Designing an antibody Fv against a Cryobacterium NTF2 family protein

The target is a nuclear transport factor 2 family protein from Cryobacterium. The site spans several of its beta strands, along with neighbouring loops and helices.

Target sequence: MPTNFDIARAYWDAEITRDLDAIMAFYRDDATFVAPGWNLQGHDAIRGFYANASDLYPGLEVAIVHETTSGAESAFEWQSVLITSAGIRYPLRGINCMTVIGGKFAAVRSFYDTAELTSA

Starting antibody Fv: VH: QVQLVQSGAEVKETGESLNISCKVSGNSLTSDAISWVRQMPGNGLEWMGRIFLGNSNTNYRPSFQGHVTISADKSTSTAYLQWRSLKASDTAMYYCARDDSGRLMDLSGSEGFDIWGQGTMVTVSS VL: EIVMTQSPLTLPVTPGAPASISCRSSQSLLDSYGDNYLDWYLQKPGQSPQLLIYLASKRASGVPDRFSGSGSGTDFTLKISRVEAEDVGVYYCMQRRSGYDFGQGTRLEIK

The two are predicted to dock like this:
């Protein structure tokens, strides 16, 4: 059985490719997703979040900094760089709290400061 | 072990078209970005443009916009640099380089152009 | 575009002596988390460029520890504590904070 860390690592490997089908394979059909500015239910809505991110930031770098896990629930501290089409780099750091059921995300709550993304 | 293998040297005349390639071999990732870098004879390095292999998002230095086309074939992990009409001033060495911007990084951060192709010499006679 | 200015443009050195190369950018390369998007490359005669230093101060894999990078914001330095014959070539800084721009290069020569 893969650990929650193994699943998260594979998920972030998929997210950095911006392949929406690969990313969505990590979500249960009835999953919930909460992030600053987003409160989503179900595959179609969550796919919209990733489609928007891919359009704005075709480049993505991610590192997993720390994990805390209790049963099906995990918190992953991460560091990332979002890269625009023009090559502008926006660093972002945060935490994802994830509930993993049957090897897939049932719920994701993402916490990060959006102030970096509003600088121009 | 990832390697960038470029197509061979080209000798062309002004006005001809040209397509040179950069194949990513080994354990390649569709998240990789490939940049093209020009080095004119006796001169320094000049970034031309970049393509993300996974989504084909492309950006050019303004001076190259419209003169060259950067493209990729995701299924073969190959990036291309193309001219429709070569100029004598296109005589240069052309490198491709991998920008590790899409790989899941460690805490050290991404390493700019960590892998370079061997170069493709293009000679354009008038 | 960010203008990258290197000095000196030619640097003759005696083998075993230290060397220092300066790179200045027209805009800050520092992000809000403390990373400077400045890399150093070496192009040895007849070879492709190779990465030496990334993020201003971190050595790429396989790069000897006699190479070090320092600086922040707009001013950066590459140092070679003890120059060896194989260090001959042209050194380039490059910014990747916003797009990509190379410095004009510094030719290191053995005298």
């Amino acid at each position: 059985m893969p650990t929650n860390f193994d699943i998260a690592r594979a998920y972030w490997d998929a997210e950095i490719t911006r392949d929406l089908d690969a990313i969505m394979a990590f979500y249960r059909d009835d999953a919930t997703f909460v992030a600053p500015g987003w409160n989503l239910q179900g595959h179609d809505a969550i796919r919209g979040f990733y489609a928007n991110a891919s359009d704005l930031y075709p480049g993505l770098e991610v590192a997993i900094v720390h994990e805390t896990t209790s049963g099906a629930e995990s918190a992953f501290e991460w560091q990332s760089v979002l890269i625009t089409s023009a090559g502008i780099r926006y660093p972002l750091r945060g935490i994802n709290c994830m509930t993993v059921i049957g090897g897939k995300f049932a719920a994701v709550r993402s916490f990060y400061d959006t102030a970096e993304l509003t600088s121009a | 072990q990832v390697q960038l293998v470029q197509s061979g040297a080209e000798v062309k005349e002004t006005g001809e078209s040209l397509n040179i390639s950069c194949k990513v071999s080994g354990n390649s990732l569709t998240s990789d970005a490939i940049s093209w870098v020009r080095q004119m004879p006796g001169n320094g390095l000049e970034w031309m443009g970049r393509i993300f292999l996974g989504n084909s998002n492309t950006n050019y230095r303004p001076s190259f916009q419209g003169h060259v086309t950067i493209s990729a074939d995701k299924s073969t992990s190959t990036a291309y640099l193309q001219w429709r009409s070569l100029k004598a001033s296109d005589t240069a060495m052309y490198y491709c380089a991998r920008d590790d911007s899409g790989r899941l990084m460690d805490l050290s951060g991404s390493e700019g152009f960590d892998i370079w192709g061997q170069g493709t010499m293009v000679t354009v006679s008038s | 575009e960010i203008v990258m200015t290197q000095s000196p443009l030619t640097l003759p050195v005696t083998p075993g002596a230290p060397a220092s190369i300066s790179c200045r950018s027209s805009q800050s390369l520092l992000d809000s988390y403390g990373d400077n998007y400045l890399d150093w490359y070496l192009q040895k005669p007849g070879q492709s460029p190779q990465l030496l230093i990334y993020l201003a101060s971190k050595r790429a894999s396989g790069v000897p520890d006699r190479f070090s990078g320092s600086g922040s914001g707009t001013d950066f330095t590459l140092k070679i504590s003890r120059v060896e014959a194989e260090d001959v070539g042209v050194y380039y800084c490059m910014q990747r904070r916003s797009g990509y721009d190379f410095g004009q290069g510094t030719r290191l020569e053995i005298k």

All structures and binding effects here are computed predictions, not measurements. Antibody residues carry a VH or VL label, target residues carry none, and numbering runs sequentially along each chain. Each design is made from, and compared with, the best so far, called the parent sequence.

1. Problem: VH N55 in CDR-H2 hydrogen bonds to the backbone of target P58. What does VH N55E do? Solution: It is predicted to be very harmful and is dropped. No reliable binding pose emerges. Glutamate cannot donate a side-chain hydrogen bond as asparagine can, which may be the reason.

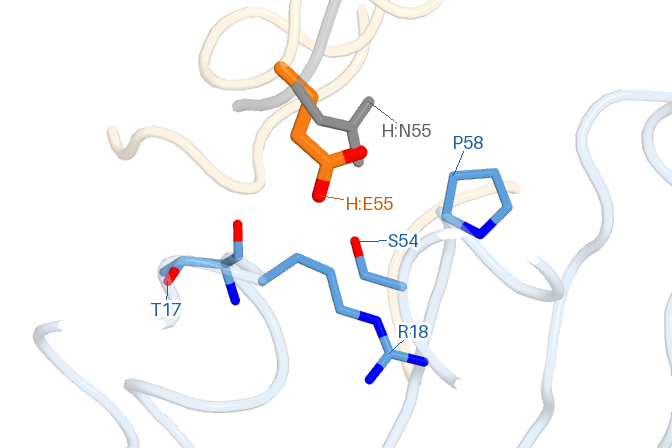
VH N55E laid onto the parent's pose near target T17, R18, S54 and P58, with the old side chain gray, the new one orange and target residues blue. Each close-up shows one of several predicted models, with close polar atoms joined by dashes; a bond that most other predictions lack is treated as absent in the text.

2. Problem: VH S31 in CDR-H1 rests against target I16 and T17. How does VH S31K fare? Solution: The mutation is predicted to be harmless but no gain, so the parent sequence stays. Lysine keeps the I16 contact and trades T17 for a salt bridge with D13. An exposed ion pair may be worth little once water competes for both charges.

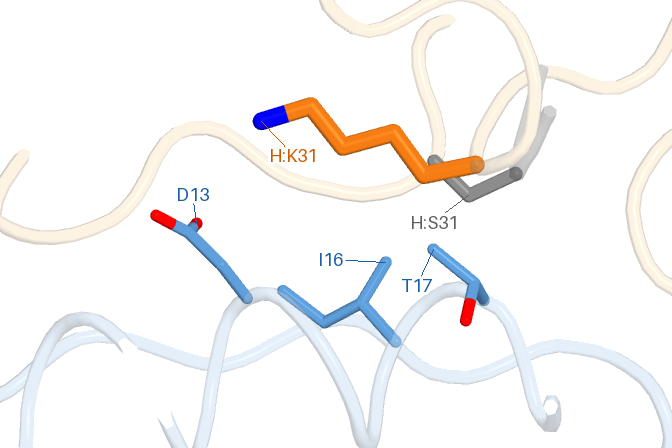
VH S31K beside target D13, I16 and T17.

3. Problem: VH N57 touches target P58 and hydrogen bonds to S85, while VL S98 in CDR-L3 grazes G87 and I88. What comes of VH N57Y/VL S98W? Solution: The pair is predicted to be strongly harmful and is discarded. The antibody cannot be placed with confidence. Either bulky ring could crowd these target loops.

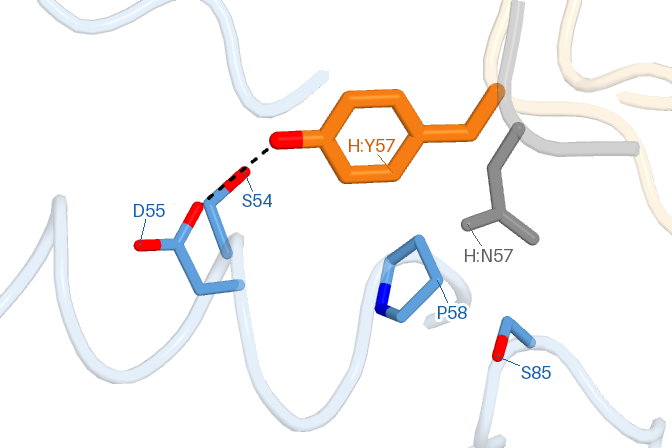
VH N57Y with target S54, D55, P58 and S85.

4. Problem: VL Y33 in CDR-L1 lies on target P91 and R93, and VL R96 sits near the similarly charged target R89. What is the effect of VL Y33N/R96G? Solution: Predicted to be very harmful, this design is set aside. It has no dependable pose. Losing the ring or loosening CDR-L3 may outweigh any relief from charge repulsion.

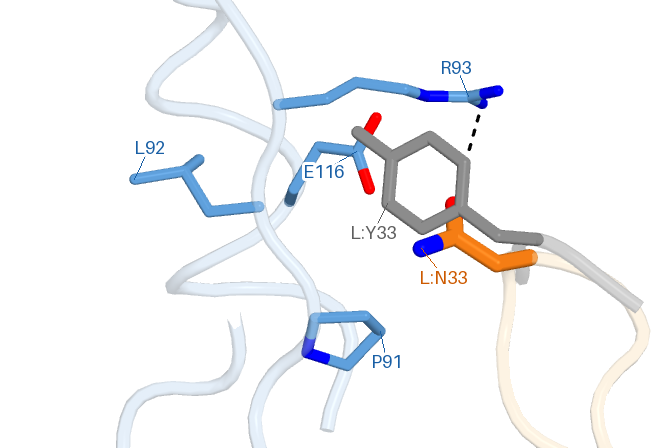
VL Y33N near target P91, L92, R93 and E116.

5. Problem: VL Y33 contacts target P91 and R93, and VL R97 hydrogen bonds to the backbone of R89. What happens with VL Y33F/R97Q? Solution: The pair is predicted to be helpful and enters the parent sequence. Phenylalanine touches P91, L92, R93 and E116, and glutamine keeps the bonds to R89. Elsewhere, VH K74 gains a salt bridge with D19 and VH D99 loses one with R89. Broader ring packing or less positive charge near R89 could be responsible, but neither mutation is tested alone.

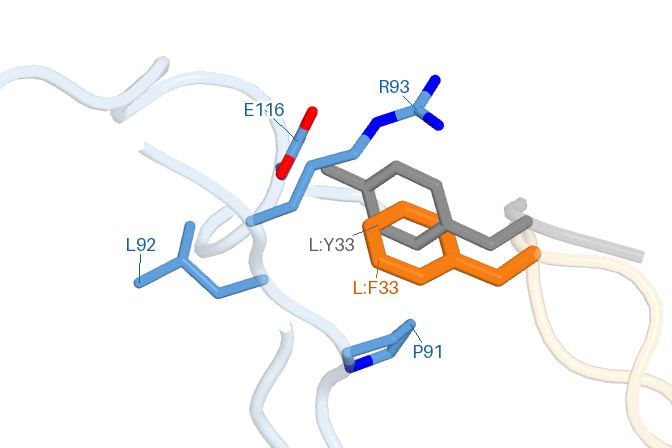
VL Y33F near target P91, L92, R93 and E116.

6. Problem: Neither VH D32 nor VL D35 touches the target steadily. What does VH D32L/VL D35K do? Solution: This design is predicted to be helpful, and both mutations are carried forward. The new residues make no steady contact either, while the VH K74 salt bridge and the VL F33 contact with E116 disappear. Contacts do not explain the gain, though shedding negative charge may suit this acidic target.

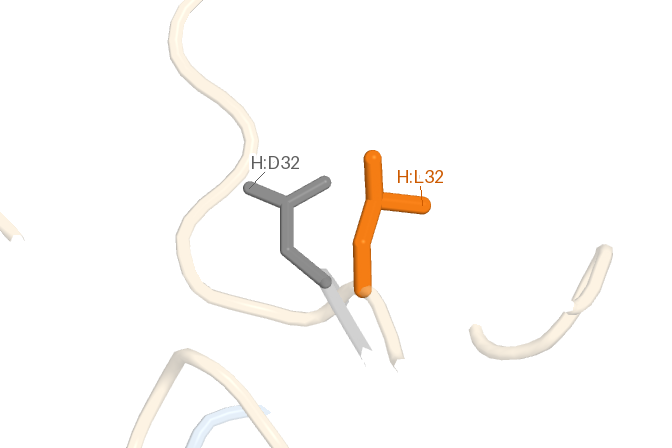
VH D32L, with no target residue close enough to draw.

7. Problem: VH S101 in CDR-H3 touches target E61, and VL F33 covers P91, L92 and R93. How does VH S101Y/VL F33V compare? Solution: It is predicted to be severely harmful and is not kept. Tyrosine reaches G59, E61 and I83, but valine holds only P91. VL S32 loses its hydrogen bond to E116, and contact with A86 shifts from VH N59 to VL G99. The missing phenyl ring is a plausible cause, although the tyrosine may contribute.

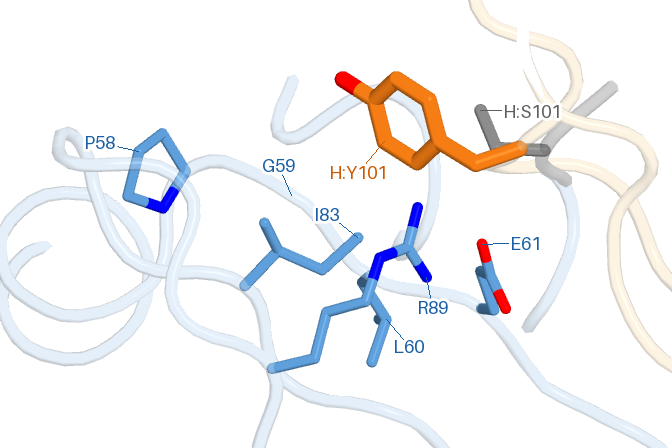
VH S101Y with target residues including G59, E61 and I83.

8. Problem: VL G99 in CDR-L3 shares a backbone hydrogen bond with target G87. What follows from VL G99D? Solution: The change is predicted to be harmless, with no advantage, and glycine stays. Aspartate retains the bond and adds packing against G87, and VL F33 regains E116. However, VH N57 and VH T58 lose hydrogen bonds to S85, so gains and losses may cancel.

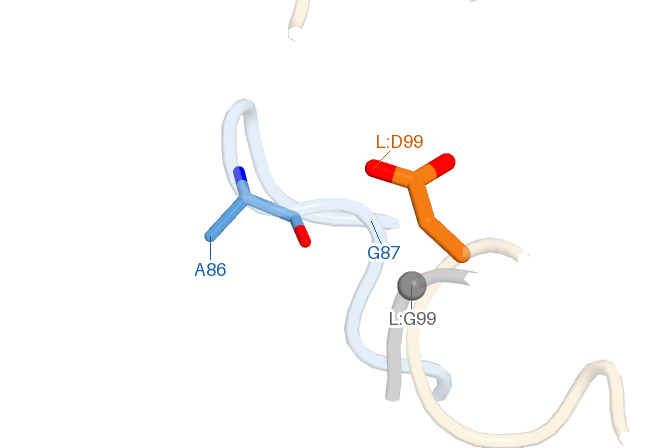
VL G99D beside target A86 and G87.

9. Problem: VH R50 hydrogen bonds to the backbone of target S85, and VH F52 sits against P58, G59 and I83. What about VH R50N/F52L? Solution: Together they are predicted to be very harmful, leaving the parent sequence unchanged. Asparagine makes no steady contact, leucine keeps only P58, and VH N57 and VH T58 lose their hold on S85. Although the VH K74 salt bridge returns, the smaller side chains seem to loosen CDR-H2's grip.

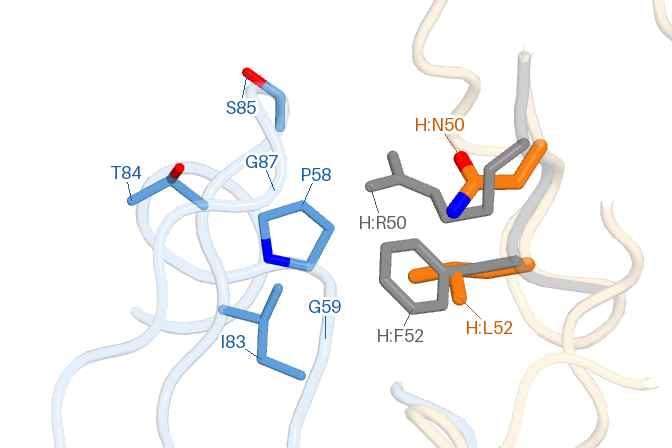
VH R50N/F52L with target residues including P58, G59, I83 and S85.

10. Problem: VH D100 in CDR-H3 has no lasting contact with the target. How does VH D100G fare? Solution: The mutation is predicted to be helpful and joins the parent sequence. Glycine has no steady contact either, and at target E116, VL F33 gains a contact as VL S32 loses a hydrogen bond. That swap explains little. Glycine may let the loop settle better, or removing an acid may ease repulsion from the target.

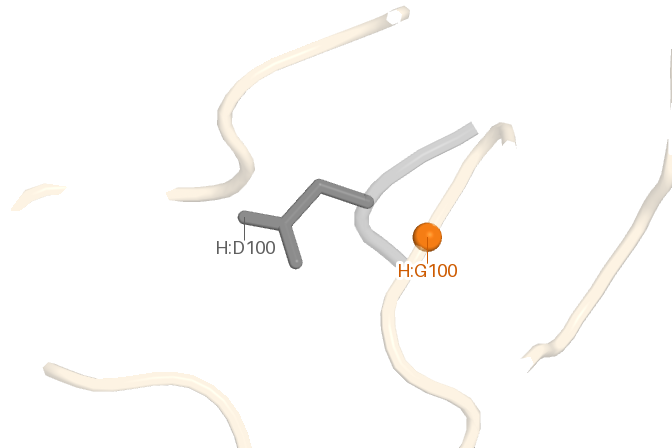
VH D100G, with no target residue within drawing distance.

11. Problem: VH L32 only brushes target I16, L60 and E61, while VL F33 meets P91, L92, R93 and E116. What does VH L32R/VL F33N bring? Solution: The combination is predicted to be highly harmful and is dropped. No trustworthy pose is found. Both mutations replace a hydrophobic side chain with a polar one, and this design cannot separate their effects.

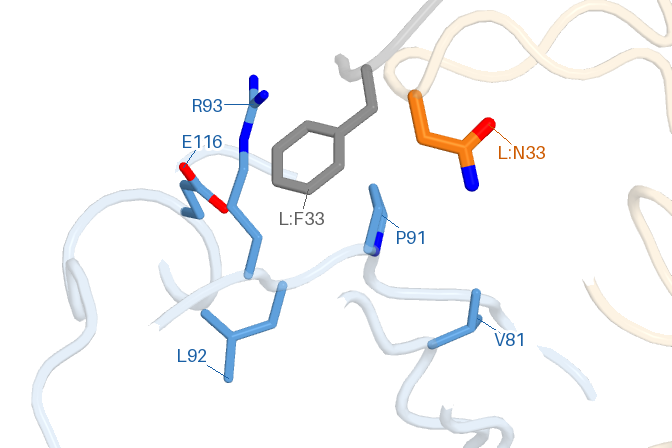
VL F33N with target V81, P91, L92, R93 and E116.

12. Problem: With VL F33 on that same patch, what does VL F33N do alone? Solution: It too is predicted to be very harmful, so phenylalanine stays. Asparagine touches only P91. Farther away, VH F52 loses I83, and VH N55 and VL Q97 each lose a hydrogen bond to the target backbone. The ring probably helps seat the whole antibody, and its loss could suffice to explain designs 4, 7 and 11.

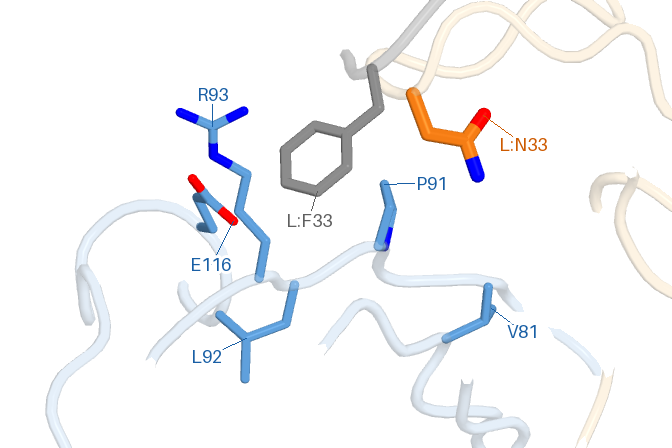
The single mutation VL F33N near target V81, P91, L92, R93 and E116.

13. Problem: VH R50 bonds to the target backbone at S85, as VL G99 does at G87. What results from VH R50N/VL G99I? Solution: This design is predicted to be strongly harmful and goes no further. Isoleucine keeps the backbone bond and leans on G87, but asparagine has no steady partner, VH N57 leaves S85 and VH F52 leaves I83. The resemblance to design 9 points to the lost arginine, without clearing the isoleucine.

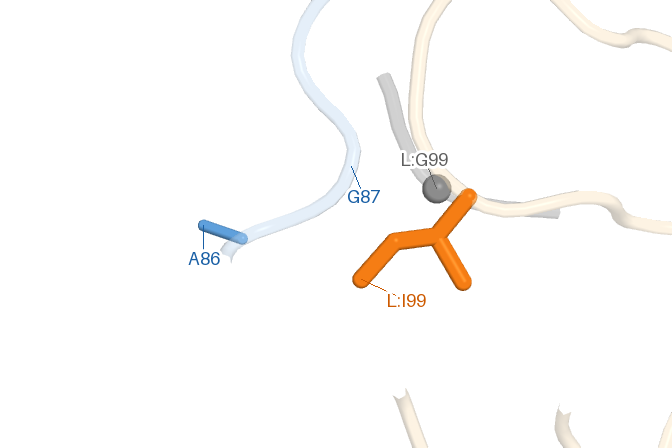
VL G99I beside target A86 and G87.

14. Problem: VH F52 contacts target P58, G59 and I83, and VL Y37 lies against R89. How does VH F52N/VL Y37E turn out? Solution: The pair is predicted to be severely harmful and is rejected. Its pose is too uncertain to interpret. Glutamate could in principle pair with R89, but removing two aromatic rings probably costs more.

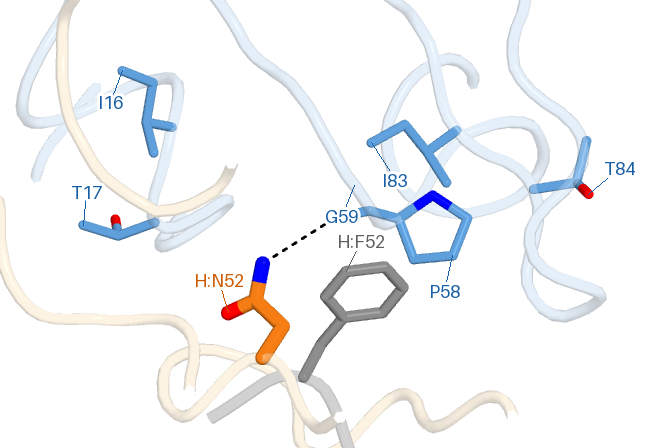
VH F52N with target residues including P58, G59 and I83.

15. Problem: VH R50 bonds to target S85, while VH F52 covers P58, G59 and I83. What is the effect of VH R50K/F52E? Solution: It is predicted to be very harmful, and the parent sequence stands. Lysine makes no steady contact, and glutamate just skims P58 and G59. VH N57 lets go of S85, and VH N59 trades packing there for a hydrogen bond. Arginine's shape may matter beyond its charge, though the lost ring could also explain the result.

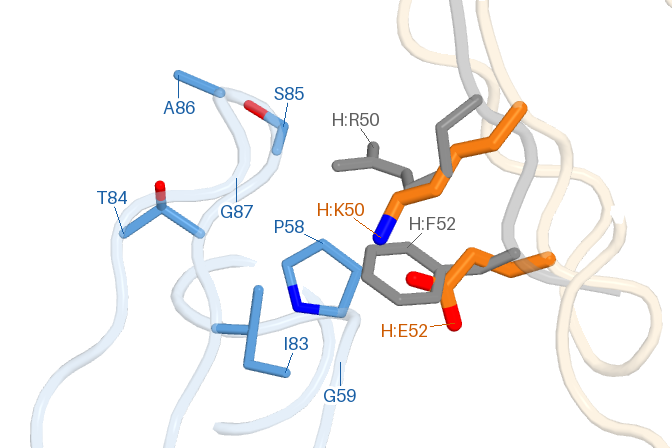
VH R50K/F52E with target residues including P58, G59, I83 and S85.

The best overall is design 10, which carries VH D32L/D100G and VL Y33F/D35K/R97Q. It is predicted to be far better than the start, with a confidently modelled interface.

Final sequence: VH: QVQLVQSGAEVKETGESLNISCKVSGNSLTSLAISWVRQMPGNGLEWMGRIFLGNSNTNYRPSFQGHVTISADKSTSTAYLQWRSLKASDTAMYYCARDGSGRLMDLSGSEGFDIWGQGTMVTVSS VL: EIVMTQSPLTLPVTPGAPASISCRSSQSLLDSFGKNYLDWYLQKPGQSPQLLIYLASKRASGVPDRFSGSGSGTDFTLKISRVEAEDVGVYYCMQRQSGYDFGQGTRLEIK

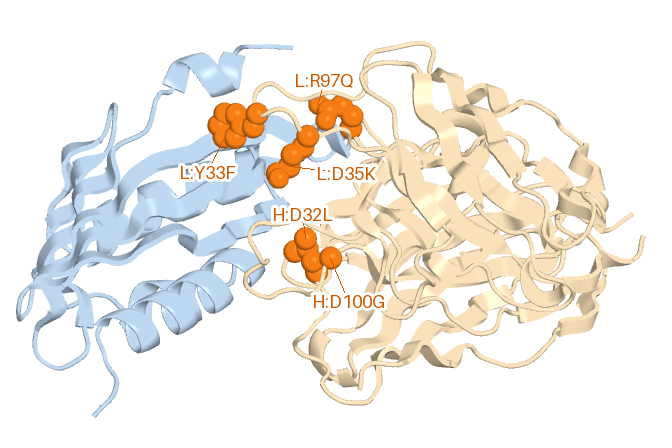
The final complex, with the target pale blue, the antibody pale orange and side chains that differ from the start as orange spheres.

Against this target, the predictions favor two aromatic anchors: VL F33 on target P91, L92 and R93, and VH F52 on P58, G59 and I83. The evidence is firmest for VL F33, whose replacement is tested alone. They also favor keeping the hydrogen bonding side chains VH R50, N55 and N57, which hold target P58 and S85. Backbone bonds from VL Q97 to R89, VL G99 to G87 and the untested VH M105 to V62 extend the interface, along with VL Y37 against R89.

Around these contacts, the predictions favor fewer aspartates at loop positions with no steady target partner. They disfavor shrinking the aromatic anchors or making them polar, placing glutamate at VH 55, and adding bulky rings at VH 57 and VL 98 together. An extra salt bridge at the rim, as with VH S31K, brings no predicted gain.